Side-chain swaps in a minibinder against a SnoaL-like protein

The binder covers a patch on a SnoaL-like protein from Actinomycetospora formed by a loop, the helix after it and the chain's C-terminal end. This surface mixes hydrophobic side chains with acidic ones and exposed backbone.

Target sequence: MATPISLDLTADDRLAIEAALADFAAGIDENDPMILGPVFTADATLDFGPAARAMGIDFPVLEGRQGILDGVAASVGPMDTLHLATNVRVLHAEGDGLRVTASVNAIHHPRGVRDRHCTMHNRYDMTFVRSDAAWRMSRLVIENRFWSGDPQVMLGA

Starting binder, 64 residues: MKTFSEKQLEAVKKVLGNFPSREERKAYIRFKIRLIKAYAKSSGIPKDIVEEAIRELEELLKQQ

All structures and all judgments of whether binding rises, falls or holds are computed, not measured. Each design applies swaps to the best binder so far, called the parent, and is compared with it. Swapped residues always belong to the binder and lie in its second helix unless placed elsewhere.

Design 1. The swaps are glutamate 24 to tyrosine, phenylalanine 31 to tyrosine and alanine 38 to lysine. Glu24 rests on target Gln152, Phe31 sits among target Phe59, Ser75 and Leu155, and Ala38 grazes target Asp70 and Ala74. The variant's predicted grip is far looser than before. No reliable pose emerges; a hydroxyl in the largely hydrophobic site around position 31 is one possible cause.

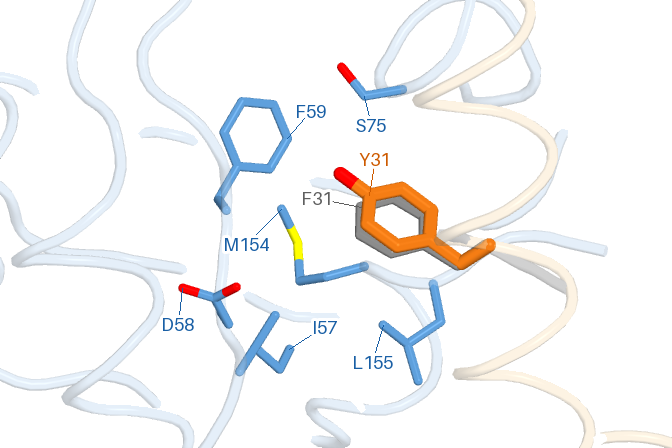
Phenylalanine 31 to tyrosine, laid onto the parent's pose near target Phe59, Ser75 and Leu155, with the old side chain gray, the new one orange and target residues blue. Dashes in these pictures mark polar contacts in a single prediction; the description keeps to bonds found in a majority of the models.

Design 2. Phenylalanine 31 to leucine comes with isoleucine 45 to glutamate, in a loop, and glutamine 63 to glutamate, in the third helix. Of these, only Phe31 steadily touches the target. Introduced into the parent, the swaps produce a large predicted loss in binding. The complex is too uncertain to read, but leucine may fill the ring's space poorly.

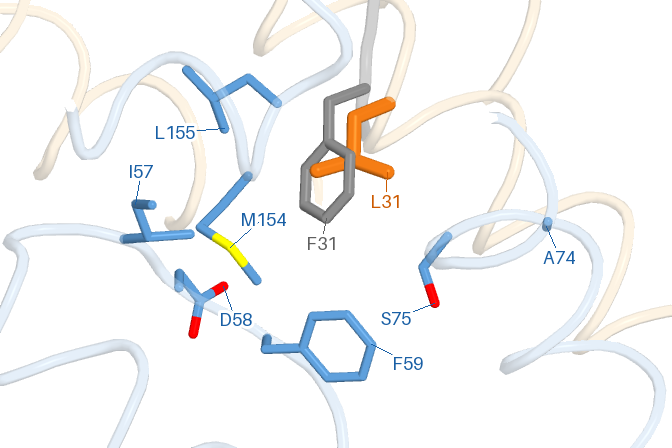
Phenylalanine 31 to leucine, with target Phe59, Ser75 and Leu155.

Design 3. This design changes alanine 27 to arginine, arginine 34 to tyrosine and serine 42 to asparagine. Ala27 brushes target Gln152 and Leu155, Arg34 hydrogen-bonds to the backbone of target Ala74 and Leu155, and Ser42 touches target Gln66 and bonds to Asp70. Predicted affinity falls far below the parent's, with no dependable pose. Tyrosine probably cannot replace arginine as a donor to backbone carbonyls.

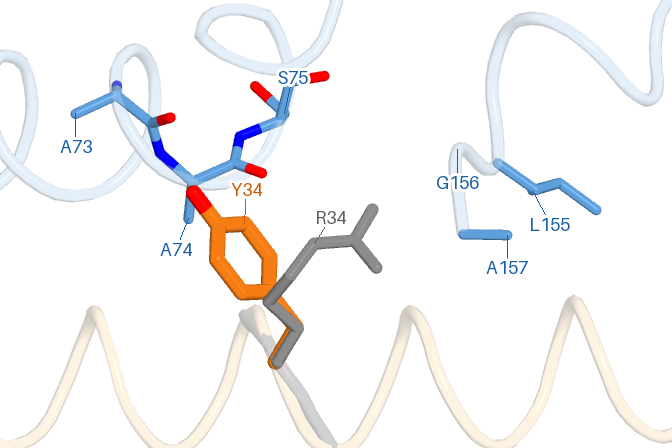
Arginine 34 to tyrosine, laid onto the parent's pose near target Ala74 and Leu155.

Design 4. The swaps are phenylalanine 31 to isoleucine, lysine 32 to alanine and arginine 34 to lysine. Lys32 forms a salt bridge with target Asp58, between the Phe31 packing site and the Arg34 backbone bonds in sequence. With these swaps, the binder is predicted to grip much worse. Its placement is unresolved, and any of the disturbed contacts could be responsible.

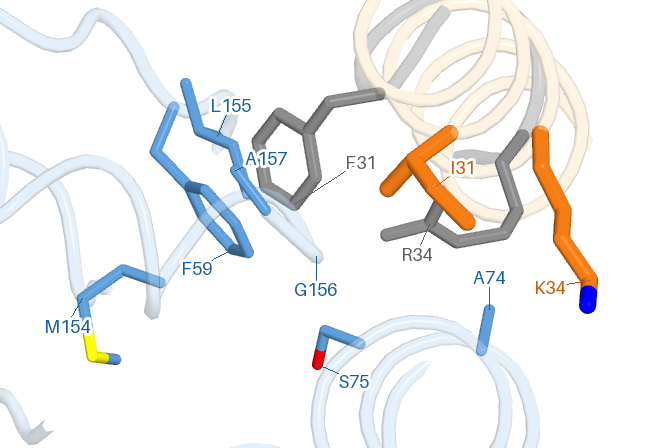
Phenylalanine 31 to isoleucine and arginine 34 to lysine, with target Phe59, Ala74 and Leu155.

Design 5. Alanine 27 to lysine and alanine 38 to leucine accompany leucine 35 to isoleucine. Both alanines skim the target, while Leu35 leans on target Phe59. The modelled grip is much looser, and no convincing pose appears. Larger side chains at the alanine positions may crowd the interface.

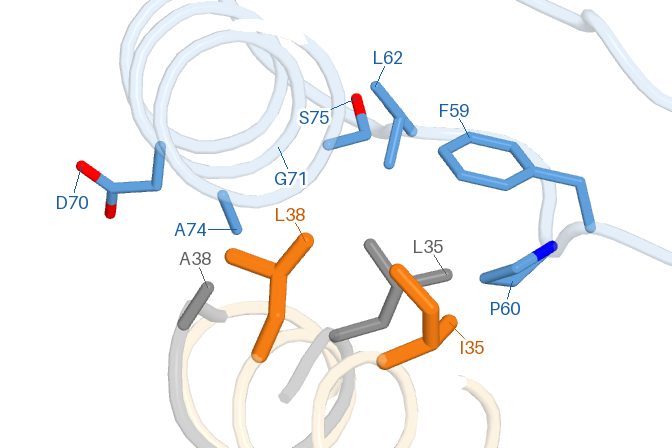
Leucine 35 to isoleucine and alanine 38 to leucine, with target Phe59, Asp70 and Ala74.

Design 6. Alanine 11 to serine, in the first helix, joins tyrosine 39 to glutamine. Ala11 just reaches target Asp58, and Tyr39 has no lasting target contact. The pair produces a predicted gain in binding and becomes the parent. Ser11 hydrogen-bonds to target Asp58 and Gln39 to the backbone of target Gly67, while Lys32 loses its salt bridge. The new bonds probably outweigh that loss, though their shares cannot be separated.

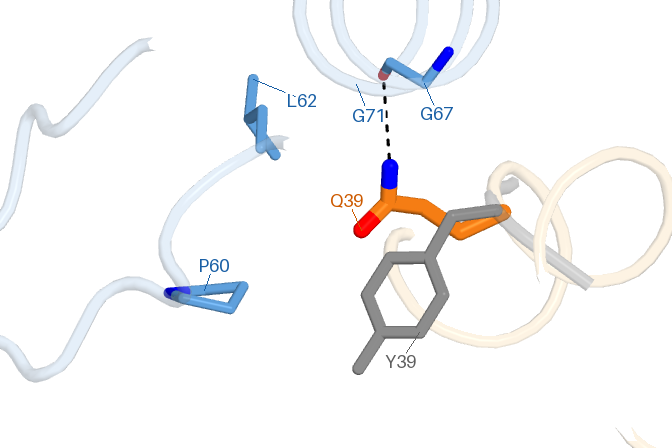
Tyrosine 39 to glutamine, with target Leu62, Gly67 and Gly71.

Design 7. The swaps are alanine 27 to serine, phenylalanine 31 to tyrosine and leucine 35 to alanine. Ala27 grazes the target's C-terminal end, Phe31 occupies its usual site, and Leu35 covers target Phe59 and Pro60. Computed affinity drops sharply, leaving no trustworthy pose. Adding hydroxyls while trimming Leu35 plausibly erodes the hydrophobic contact.

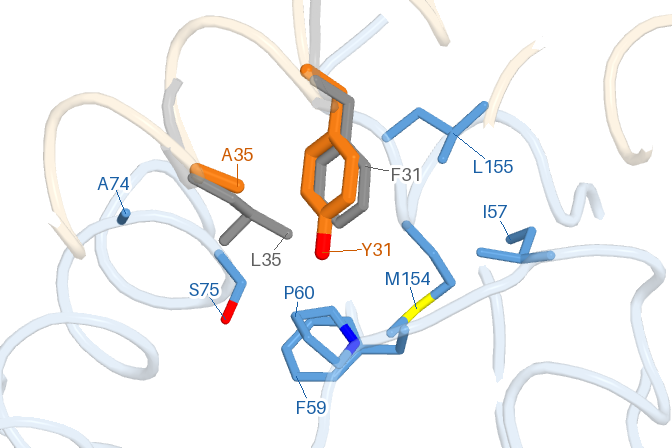
Phenylalanine 31 to tyrosine and leucine 35 to alanine, laid onto the parent's pose near target Phe59, Pro60 and Leu155.

Design 8. Tyrosine 28 to phenylalanine is paired with glutamine 39 to asparagine. Tyr28 lies against target Ile57 and Leu155 and bonds to the backbone of Asp58; Gln39 bonds to target Gly67. This binder is expected to grip far worse, and its pose is uncertain. Removing a hydroxyl and shortening an amide could break both backbone bonds.

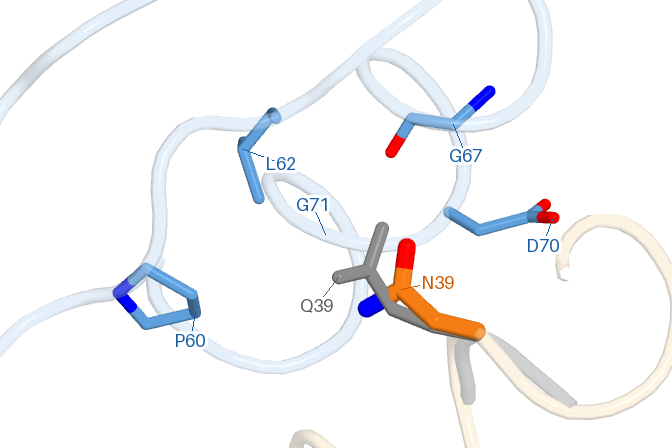
Glutamine 39 to asparagine, laid onto the parent's pose near target Leu62 and Gly67.

Design 9. Phenylalanine 31 to tyrosine now comes with serine 42 to aspartate. Phe31 meets target Phe59, Ser75 and Leu155, and Ser42 meets target Gln66 and Asp70. The predicted grip is far looser, without a credible pose. Besides the added ring hydroxyl, repulsion between the new aspartate and target Asp70 may contribute.

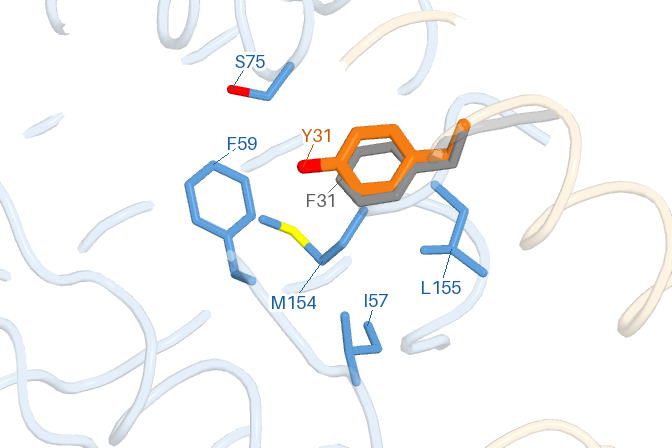
Phenylalanine 31 to tyrosine, laid onto the parent's pose near target Ile57, Phe59 and Leu155.

Design 10. The swaps are serine 11 to arginine, in the first helix, tyrosine 28 to glutamine and alanine 38 to asparagine. Ser11 and Tyr28 both bond to target Asp58, and Ala38 lightly touches the target's helix. Together they produce a large computed loss in binding, with no settled pose. Arginine could pair with aspartate in principle, but may be too long here, and glutamine lacks tyrosine's packing surface.

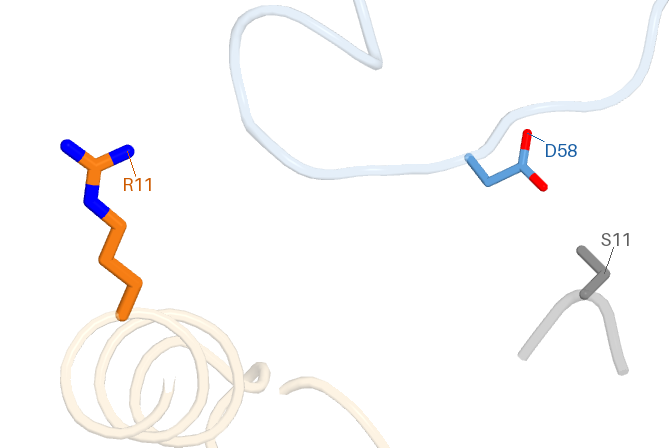
Serine 11 to arginine, laid onto the parent's pose beside target Asp58.

Design 11. This design combines leucine 35 to isoleucine, serine 42 to histidine and isoleucine 45 to glutamate. Leu35 touches target Phe59 and Pro60, Ser42 touches target Gln66 and Asp70, and the loop residue Ile45 makes no steady contact. Predicted affinity increases, making this the parent. Ile35 additionally reaches target Ala74 and Ser75. His42 keeps the bond to target Asp70 and lies along Gln66, Gly67 and Asp70, while Glu45 stays clear. Elsewhere, binder Phe19 meets target Ile57, Gln39 meets target Leu62, and Lys41 pairs with target Asp70. Fuller packing is the likely reason. Ile35 and Glu45 appeared in designs 5 and 2, showing that a group's result need not apply to each swap.

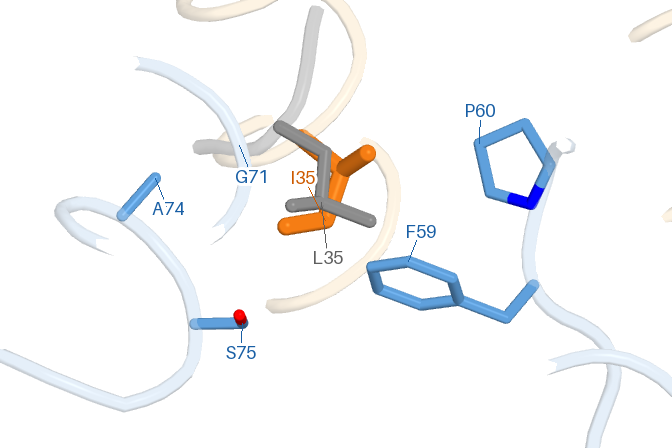
Leucine 35 to isoleucine, with target Phe59, Pro60, Ala74 and Ser75.

Design 12. The swaps are phenylalanine 31 to methionine and glutamine 39 to glutamate. Phe31 contacts target Phe59 and Leu155, while Gln39 contacts target Leu62 and bonds to Gly67. The binder is predicted to grip much worse and has no reliable placement. Methionine lacks the flat ring, and glutamate cannot normally donate a hydrogen bond to a carbonyl; either could matter.

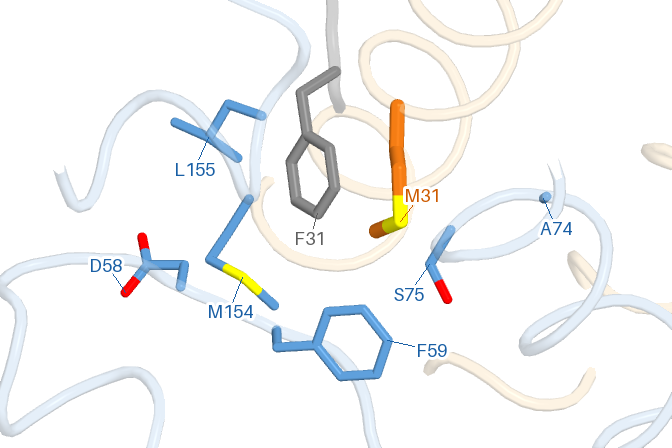
Phenylalanine 31 to methionine, with target Phe59 and Leu155.

Design 13. Tyrosine 28 to histidine accompanies lysine 32 to tyrosine. Tyr28 holds its packing and backbone bond, whereas Lys32 only brushes target Asp58 and Pro60. The modelled grip is looser than before. His28 still touches target Ile57 and Leu155 but loses the bond to Asp58, and Tyr32 spreads over target Asp58, Phe59 and Pro60. Binder Glu24, Gln39 and Lys41 also lose contacts, suggesting that the added packing does not repay the lost polar interactions.

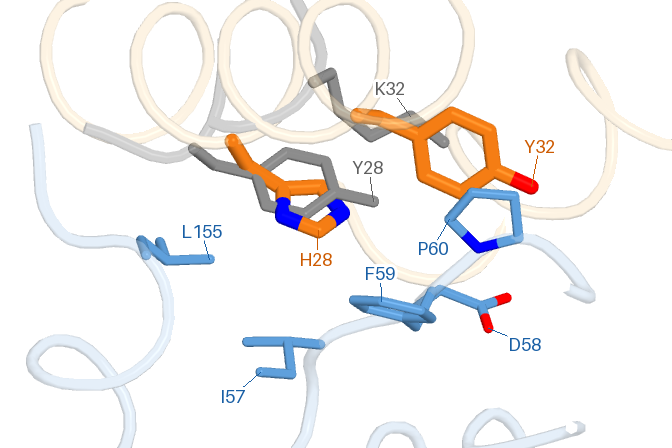
Tyrosine 28 to histidine and lysine 32 to tyrosine, with target Ile57, Asp58, Phe59, Pro60 and Leu155.

Design 14. The swaps are glutamine 8 to methionine, in the first helix, lysine 26 to isoleucine and lysine 37 to arginine. None of the old residues steadily touches the target. They produce essentially no net change in predicted binding, and the parent stays. The new side chains also remain out of contact, which probably explains the result.

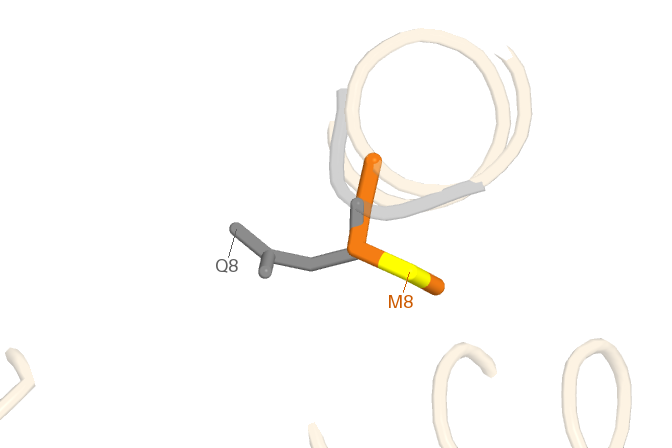
Glutamine 8 to methionine, with no target residue close enough to be drawn.

Design 15. Glutamate 23 to lysine joins arginine 34 to leucine. Glu23 has no stable target contact, while Arg34 bonds to the backbone of target Ala74 and Leu155. Computed affinity decreases relative to the parent. Lys23 stays off the target, and Leu34 merely rests on target Ala74, which binder Ile35 no longer touches. The missing backbone bonds are the likeliest cause.

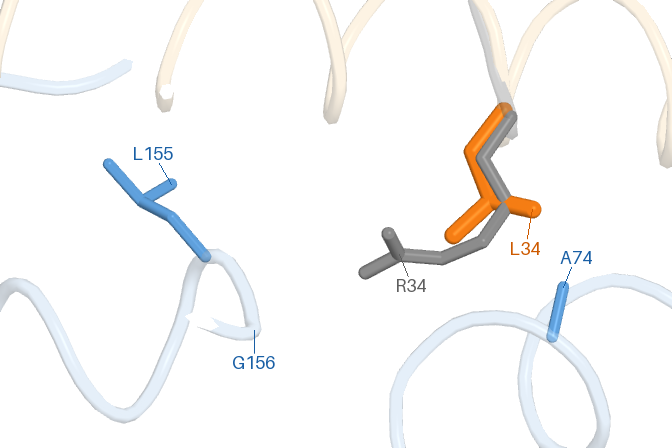
Arginine 34 to leucine, with target Ala74, Leu155 and Gly156.

Design 16. The swaps are phenylalanine 31 to leucine, isoleucine 35 to leucine and histidine 42 to serine. Phe31 and Ile35 flank target Phe59, and His42 bonds to target Asp70. This binder is predicted to grip far worse. Leu31 touches only target Ser75, Leu35 loses target Ala74 and Ser75, and Ser42 just grazes target Glu63 and Gly67. Contact thins at each site, so the cost is probably shared.

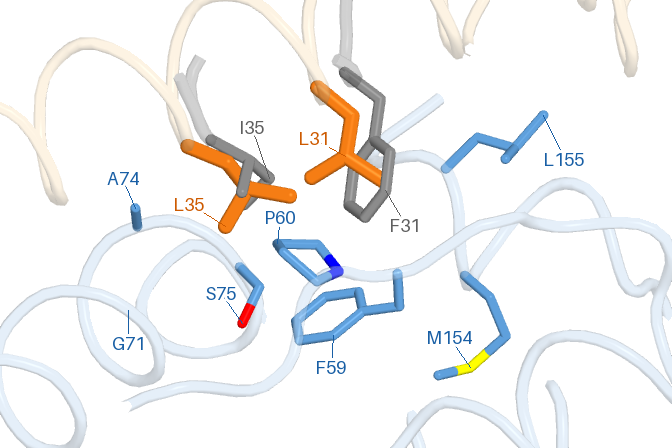
Isoleucine 35 to leucine and phenylalanine 31 to leucine, with target Phe59, Ala74, Ser75 and Leu155.

Design 17. This design changes glutamate 23 to asparagine, glutamate 24 to histidine and isoleucine 35 to leucine. Glu23 is out of contact, Glu24 touches target Gln152, and Ile35 spans target Phe59, Pro60, Ala74 and Ser75. The expected grip is far looser. His24 retains target Gln152 and Asn23 grazes it, while Leu35 again loses target Ala74 and Ser75. That suggests isoleucine's branching fits better, though the contacts do not fully explain so large a drop.

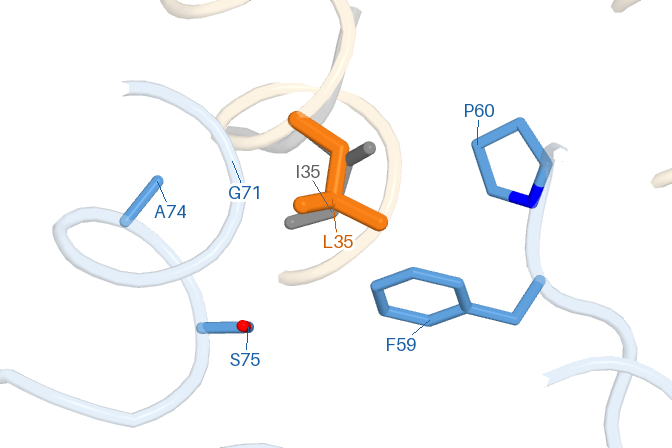
Isoleucine 35 to leucine, with target Phe59, Pro60, Ala74 and Ser75.

Design 18. The swaps are glutamine 8 to methionine, lysine 32 to alanine and, in the third helix, arginine 55 to lysine. Only Lys32 touches the target, lightly, at Asp58 and Pro60. The swaps produce a predicted gain in binding and are kept. Met8 now lies on target Phe59 and Pro60, binder Phe4 and Lys7 also reach Pro60, and Ala32 and Lys55 make no steady contact. Ile35, Gln39 and Lys41 give up some contacts. Since Met8 touched nothing in design 14, shrinking residue 32 may let the first helix approach, but no variant isolates this.

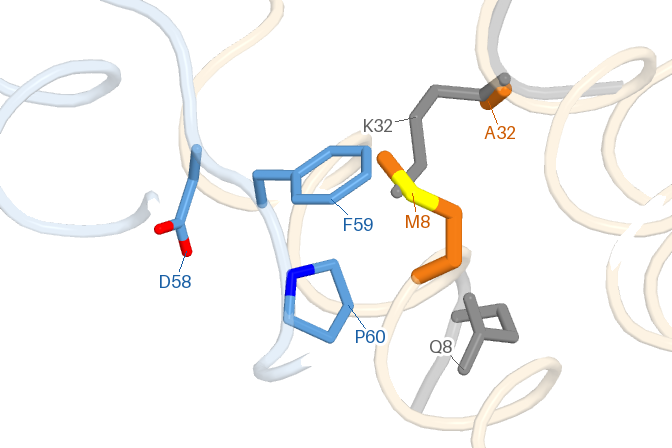
Glutamine 8 to methionine and lysine 32 to alanine, with the old binder laid onto the new pose near target Asp58, Phe59 and Pro60.

Design 18 is the best overall, carrying the swaps of designs 6, 11 and 18. It has a confidently modelled interface and is predicted to bind far better than the starting binder.

Final binder: MKTFSEKMLESVKKVLGNFPSREERKAYIRFAIRIIKAQAKHSGEPKDIVEEAIKELEELLKQQ

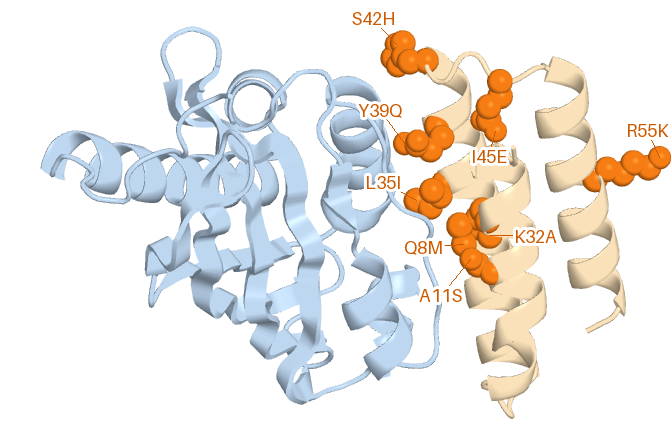
The final complex, with the target pale blue, the binder pale orange and side chains that differ from the start as orange spheres.

The predictions favor a hydrophobic center around target Ile57, Phe59 and Leu155, supplied by binder Tyr28, Phe31 and Ile35. Every design replacing Phe31 fares far worse, though always with other swaps present. The first helix extends this packing over target Ile57 to Leu62 through Phe4, Met8 and Val15, with a small residue at binder position 32 apparently leaving room.

Around that center, the models favor hydrogen-bond donors of the right reach. Binder Asn18, Tyr28, Arg34 and Gln39 bond to the target backbone at Gly56, Asp58, Ala74 and Gly67, respectively. Binder Ser11 and Lys14 engage target Asp58, and His42 engages target Asp70. The predictions argue against removing or shortening these donors and, more tentatively, against acids at binder positions 39 and 42 or bulk at 27 and 38.